# Mutating a minibinder against a DUF6894 protein

A protein surface that mixes hydrophobic and charged side chains poses a chemical problem. Covering nonpolar groups is favorable, but every polar group stripped of water along the way needs a new partner. The site considered here, on a DUF6894 domain-containing protein from Rhizobium sp. Root1203, is such a surface.

Target sequence: MSKLVNSAFIGSARVQTMARYFFHITSENCFNEDTDGFDLVAVDGTYSEVFAAARTMVAKLILFEEPIDGLSFEVTDQWGKLVATIPFHSVAQSAG

Starting binder, 88 residues: MSDAFERREREAEEVLERLKEVVRRARERGELPPPEELEQLKREAAEAAGRGYKAARNRSERLIISVIHRAIQWGFRELERLIRRLRQ

This is the structural model for those sequences.
């Protein structure tokens, strides 16, 4: 595979910076605002840390022994832009 | 993961466990905590989260304490919702 792109990418180097994301919890009757947020690494168009955080949070919330079928995260950035909607069931794992 | 952070994590999880029990009693039995008990639990939650954030030395530890803190916040919001329903 050619590596011509690597040697020419000086002007397009990726920047990984901390960005703050807010994990609001929504349900049929409730909106639980996250006022503190999470400082996560931002990468161009990749929200892998956002999904990892959501997965961990769902695991902790299972400790409440509540049904998760109607719950979702609405994740916004510091400017209020919606960056993801993550149903709890989409990241819940029975093995964990 | 440092031993110091693990202790702070456990303290925060203990608050979460107590809050879970309070929420369960409200949901299943309609039993609400006295206002002073609720205020004390909120203070303990804020203090435990704060100690956890101060003890965290890497991104993984910060994420862990942030998740516990968020679960606690959610639990208090659920309790407030239950209180509103029971007052109707």
């Amino acid at each position: 595979m050619s590596k011509l792109v690597n040697s020419a990418f000086i002007g397009s180097a990726r920047v990984q910076t901390m960005a703050r994301y807010f994990f609001h919890i929504t349900s049929e009757n409730c909106f639980n605002e996250d006022t503190d947020g999470f400082d996560l690494v931002a990468v161009d168009g990749t929200y892998s840390e956002v999904f990892a955080a959501a997965r961990t949070m769902v695991a902790k919330l299972i400790l409440f022994e509540e049904p998760i079928d109607g719950l979702s995260f609405e994740v916004t950035d510091q400017w209020g832009k919606l960056v993801a909607t993550i149903p709890f069931h989409s990241v819940a794992q029975s093995a964990g | 993961m440092s031993d110091a952070f693990e202790r702070r994590e456990r303290e925060a999880e203990e608050v979460l466990e107590r809050l879970k029990e309070v929420v369960r009693r409200a949901r299943e039995r309609g039993e609400l905590p006295p206002p002073e008990e609720l205020e004390q639990l909120k203070r303990e939650a804020a203090e435990a989260a704060g100690r956890g954030y101060k003890a965290a030395r890497n991104r993984s530890e910060r994420l862990i304490i942030s998740v516990i803190h968020r679960a606690i916040q959610w639990g208090f919001r659920e309790l407030e919702r239950l209180i509103r329903r029971l007052r109707q």

All structures and binding outcomes here come from computation, and none has been measured. The binder meets the target with helices 1 and 3. Each variant is made from, and compared with, the best design so far, called the incumbent.

## V67->I

The V67->I variant is predicted to bind more tightly than the starting design and becomes the incumbent. Valine at this helix 3 position rests against target T56, M57 and K60. Isoleucine keeps those neighbors and the same β-branched shape, so its extra carbon probably fills the space better. Binder R81 loses contact with target C30.

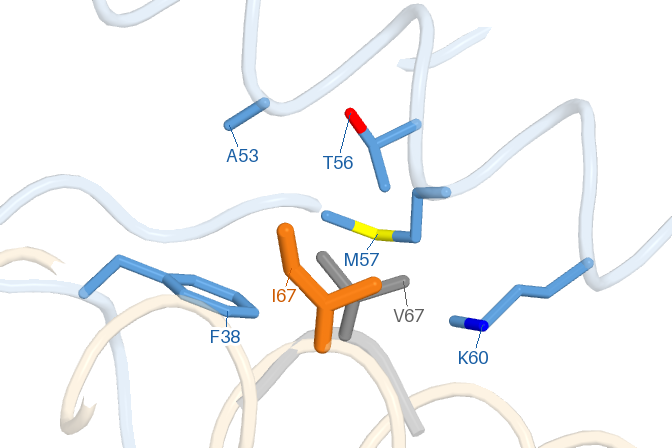
V67->I, with the old side chain in gray, the new one in orange and target F38, A53, T56, M57 and K60 in blue. Throughout, dashed lines are the polar contacts of just the one model drawn; the text counts only contacts that most of the models share.

## K20->M and R70->K

With K20->M and R70->K, predicted affinity goes down, and the incumbent stays. On helix 3, R70 hydrogen-bonds to the backbone of target F23 and N32 and to the N32 side chain. Lysine forms a salt bridge with target D34 but loses those bonds, plausibly because it lacks arginine's broad array of donors. On helix 1, M20 keeps target F64 and trades target L63 for E66. The whole binder also shifts, and neither mutation can be blamed alone.

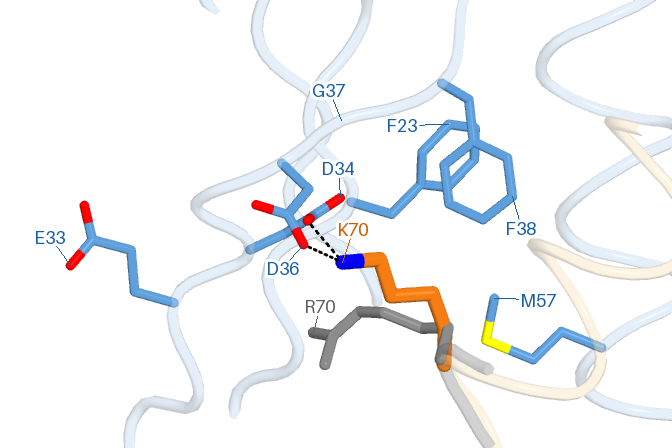
R70->K beside target F23, D34, F38 and M57.

## S66->M

Modeling suggests that, upon S66->M, the binder loses affinity, so serine is kept. Both side chains reach from helix 3 to target F38, and the contacts do not explain the loss.

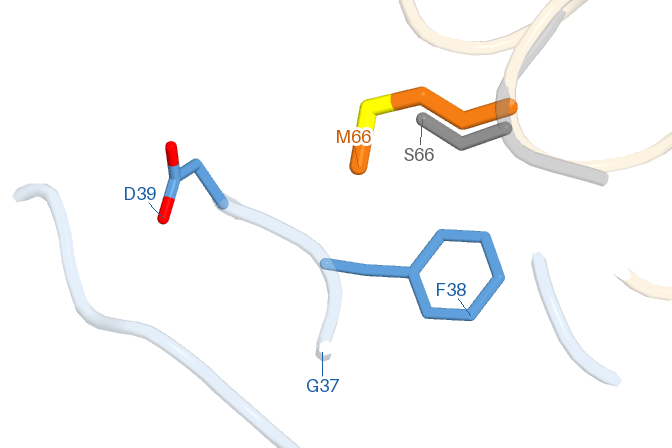
S66->M beside target G37, F38 and D39.

## L16->K and P34->S

The variant carrying L16->K and P34->S is predicted to bind less tightly and is set aside. On helix 1, L16 lies against target K60 and F64, whereas lysine touches target L61 instead. The salt bridge from binder E13 to target K60 also disappears. A positive charge introduced near K60 is a plausible cause. Binder loop position 34 has no steady target contact in either form, although losing proline could affect the fold.

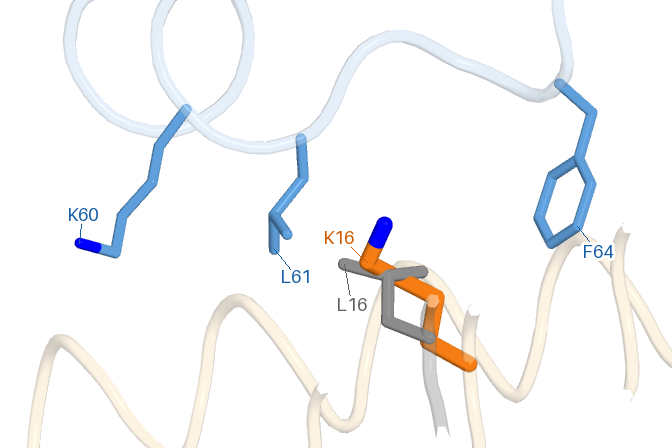
L16->K beside target K60, L61 and F64.

## E13->Q

Computed affinity falls with E13->Q, and glutamate stays. The salt bridge from this helix 1 position to target K60 becomes a hydrogen bond, while binder R70 and R77 lose their contacts with target N32. Glutamine has nearly the shape of glutamate, which suggests that the charge itself matters.

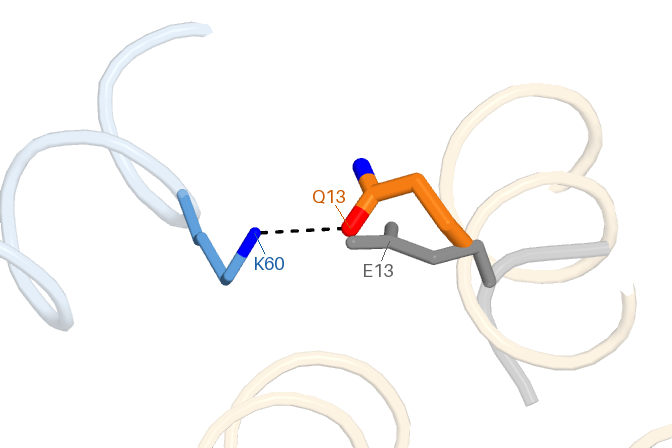
E13->Q beside target K60.

## R59->W and A71->F

Modeling suggests that R59->W with A71->F costs the binder a great deal of affinity, and neither is kept. In the incumbent's helix 3, R59 lies along target M18 and V41 and pairs with target E49, while A71 only grazes target K60, L61 and F64. The variant cannot be placed reliably on the target, so its contacts are unknown. Loss of the salt bridge and crowding by the new rings are both possible causes.

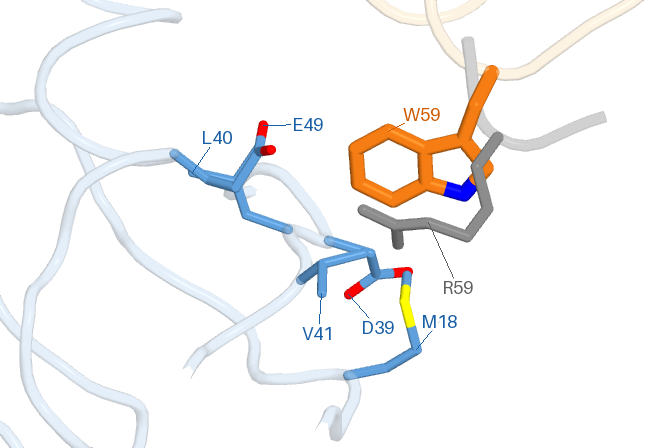
R59->W with target M18, V41 and E49.

## W74->Y and E78->V

The variant with W74->Y and E78->V is predicted to bind more tightly, and both helix 3 mutations are carried forward. Tyrosine keeps tryptophan's contacts with target I25, N32 and L61 but gives up F64. Valine replaces a negative charge near target E66 with a packing contact. Relief of repulsion is a reasonable explanation, though the two mutations are not tested separately. Binder R70 also moves its hydrogen bonding from target F23 and N32 to the backbone of target G37.

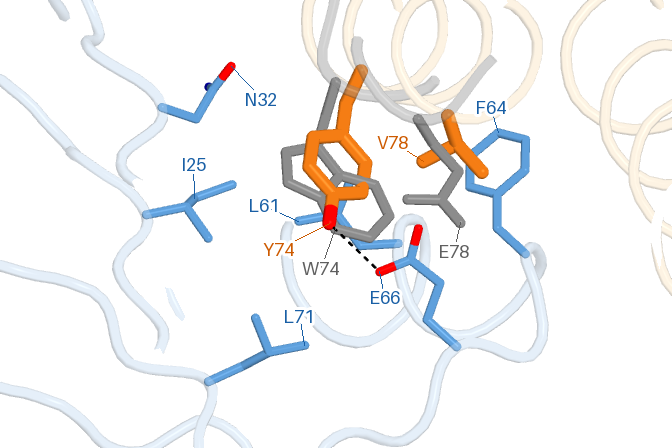
W74->Y and E78->V beside target I25, N32, L61, F64 and E66.

## V23->E and E28->K

Predicted affinity is about level after V23->E and E28->K, so the incumbent stands. On helix 1, position 23 touches target F64 as either residue. K28 removes a like charge near target E65 but scarcely reaches it, and binder R70 returns to target F23 and N32. Reduced repulsion may offset the cost of a carboxylate beside an aromatic ring, or both changes may matter little.

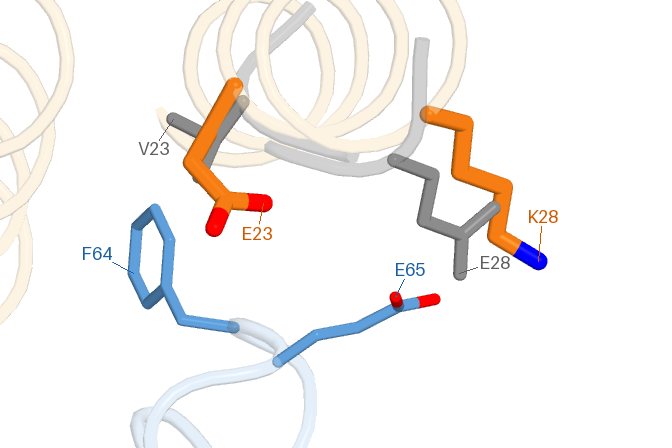
V23->E and E28->K with target F64 and E65.

## Y74->R

In the model, the binder loses much of its affinity upon Y74->R, and tyrosine is retained. Arginine keeps target L61 and gains a salt bridge with target E66, but it leaves target I25 and N32. The new ion pair apparently cannot replace the packing of an aromatic ring against this partly hydrophobic patch.

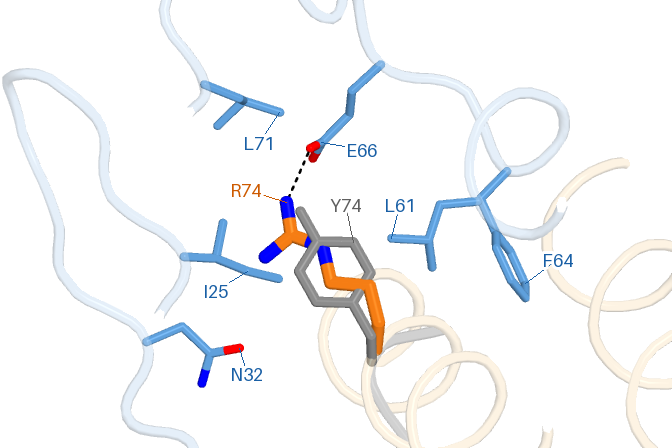
Y74->R with target I25, N32, L61 and E66.

## K20->F

The K20->F variant is expected to bind more tightly and becomes the incumbent. Like lysine, phenylalanine contacts target L63 and F64, but a rigid, uncharged ring probably suits these nonpolar neighbors better. Binder R70 also exchanges its bond to target G37 for backbone bonds to F23 and N32 and contact with I25, which may contribute.

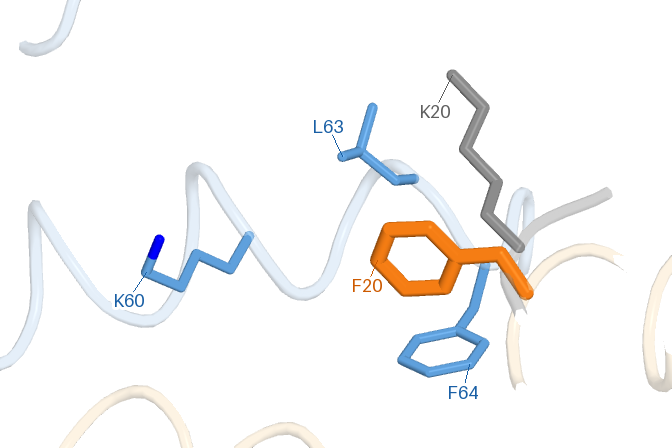
K20->F beside target K60, L63 and F64.

## S66->L

With S66->L, computed affinity stays about flat, and the mutation is not adopted. Leucine meets target F38 just as serine does. Taken with the methionine result, this suggests that more hydrophobic bulk here offers no advantage.

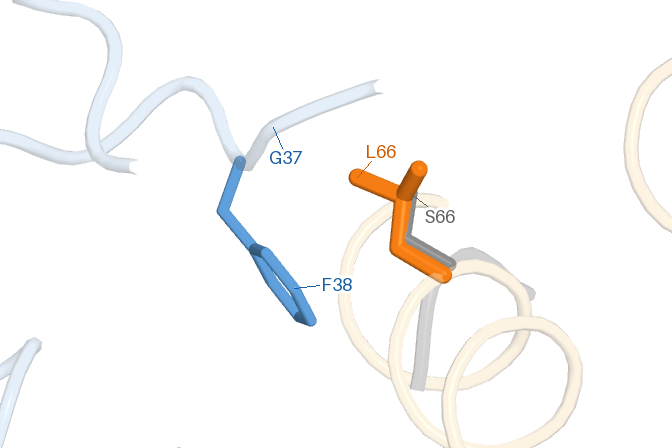
S66->L beside target G37 and F38.

## L19->I and R70->D

Modeling suggests a large loss of affinity upon L19->I and R70->D, and both are discarded. In the incumbent, L19 on helix 1 touches target F64, while R70 bonds to target F23 and N32 and lies against I25, D34 and F38. No trustworthy arrangement emerges for the variant. Aspartate cannot donate arginine's hydrogen bonds and would bring negative charge toward target D34, making it the likelier cause, but L19->I may share the responsibility.

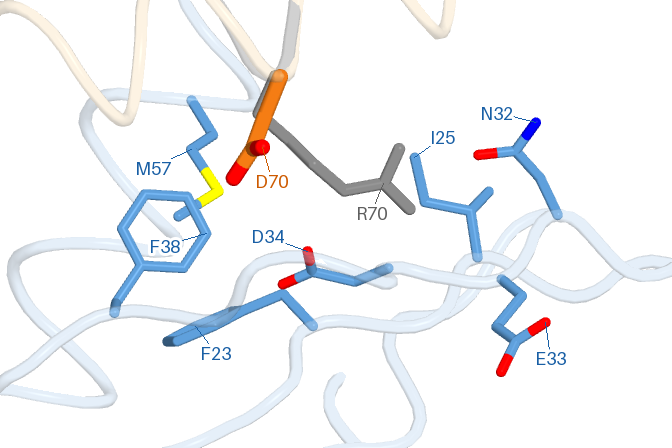
R70->D, with the variant laid onto the earlier design's pose, near target F23, I25, N32, D34 and F38.

## R27->T

The R27->T variant is predicted to bind less tightly, so arginine remains. From helix 1, R27 hydrogen-bonds to the backbone of target F64 and forms a salt bridge with target E66. Threonine makes no lasting contact, presumably because it is too short to span the gap.

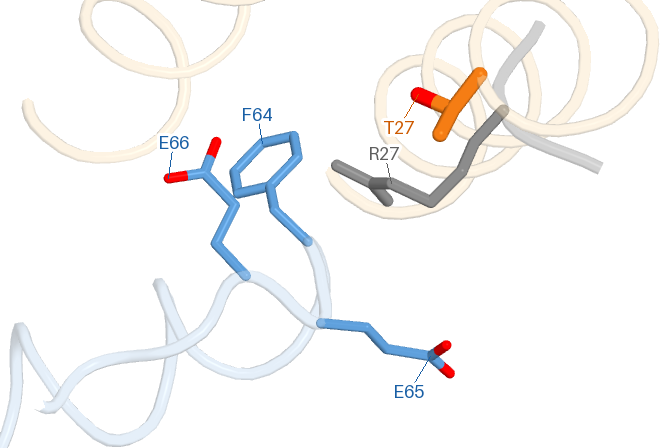
R27->T with target F64, E65 and E66.

## F20->N

Predicted affinity drops with F20->N, and phenylalanine stays. Asparagine still touches target L63 and F64 and even adds hydrogen bonds to their backbone, while binder R70 loses target I25. The new bonds probably do little more than replace bonds to water, leaving the loss of the ring uncompensated.

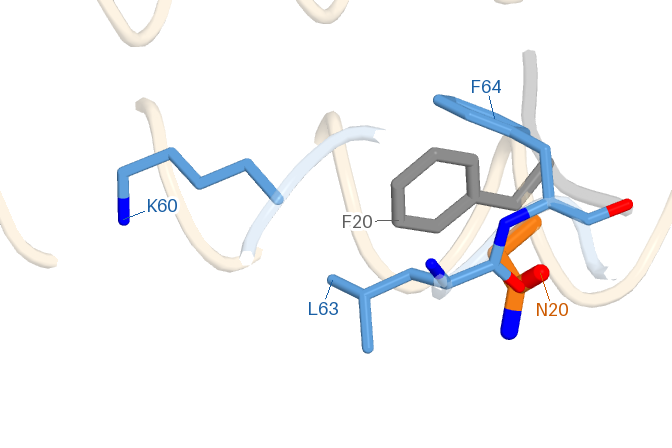
F20->N beside target K60, L63 and F64.

## E28->R and K54->R

Modeling suggests that the binder gains affinity upon E28->R and K54->R, and both enter the incumbent. Neither R28 on helix 1 nor either residue at position 54 on helix 2 holds a steady target contact. Removing the negative charge near target E65 may help. However, E28->K also removes it and brings no predicted gain alongside V23->E, so the explanation is tentative.

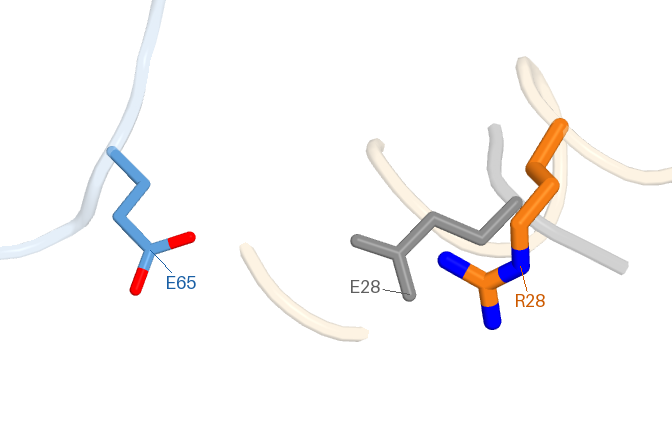
E28->R with target E65.

## E13->V

The E13->V variant is predicted to bind far less tightly and is dropped. Valine touches target K60 but cannot pair with its charge. Elsewhere, binder L16 loses target K60, binder R24 loses its packing against target E65, and binder L63 loses target F38. Together with the glutamine result, this suggests that the salt bridge helps seat the wider interface.

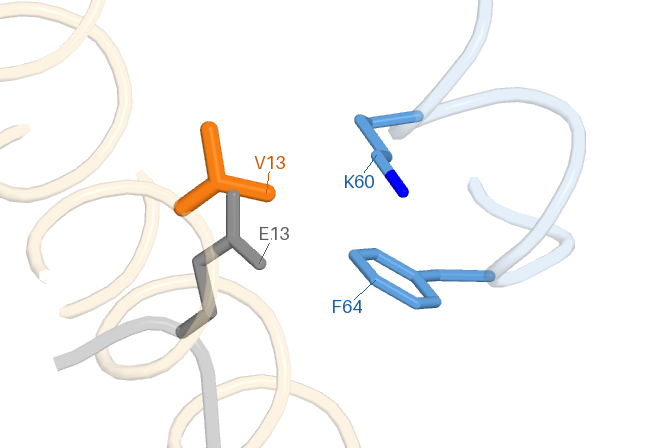
E13->V with target K60 and F64.

## A71->L and Y74->R

Computed affinity goes down with A71->L and Y74->R, leaving the incumbent in place. Where A71 touches only target M57, leucine also reaches K60 and L61. R74 keeps target I25 but loses N32 and L61, and binder L16 and I68 both lose target K60. The decline agrees with the earlier Y74->R result. It is milder here, but the incumbent has changed, so leucine cannot be credited with the difference.

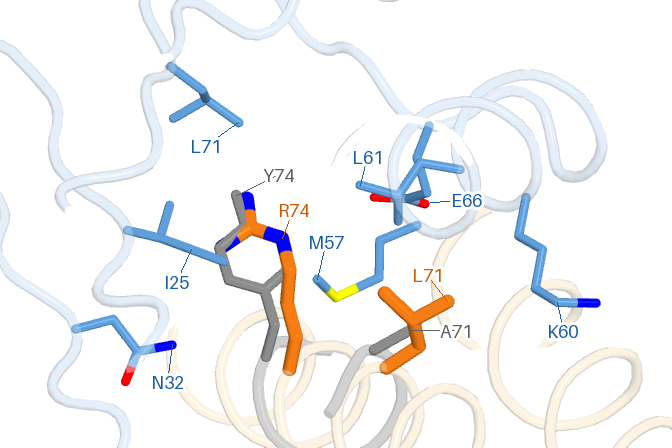
A71->L and Y74->R with target I25, N32, M57, K60 and L61.

## The final design

The best design carries K20->F, E28->R, K54->R, V67->I, W74->Y and E78->V. It is predicted to bind far better than the starting design, and its interface is modeled with confidence.

Final sequence: MSDAFERREREAEEVLERLFEVVRRARRRGELPPPEELEQLKREAAEAAGRGYRAARNRSERLIISIIHRAIQYGFRVLERLIRRLRQ

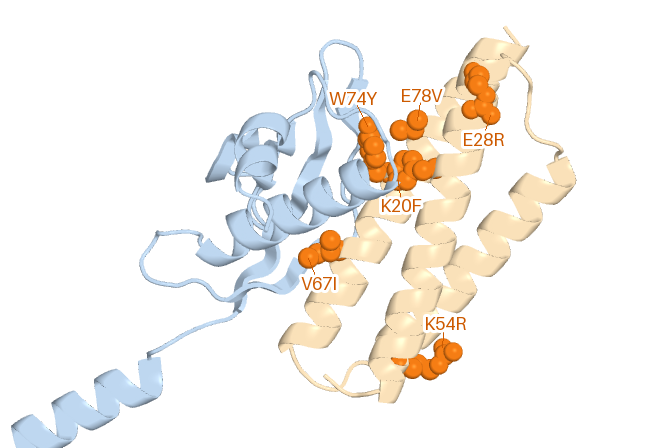
The final complex, with the target in pale blue, the binder in pale orange and side chains that differ from the start as orange spheres.

## What this target wants from a binder

The predictions favor a hydrophobic center fitted to the target. Binder position 67 suits isoleucine against target T56, M57 and K60, and position 74 suits an aromatic ring against target I25, N32 and L61. Leucine at binder position 16 and phenylalanine at 20 cover target F64.

Around that center, they favor specific polar partners: binder E13 for target K60, binder R27 for target E66, and binder R70 for target F23, N32 and D34. Binder R59 similarly pairs with target E49. Support for binder L16, R59 and R70 is less direct, since it comes from paired mutations.

The predictions disfavor neutralizing binder position 13, shortening R27, or replacing the rings at 20 and 74 with polar or charged side chains, and they offer no reward for enlarging S66. More tentatively, they argue against placing large rings at binder positions 59 and 71 together, and against acidic residues at 28 and 78, which face target E65 and E66.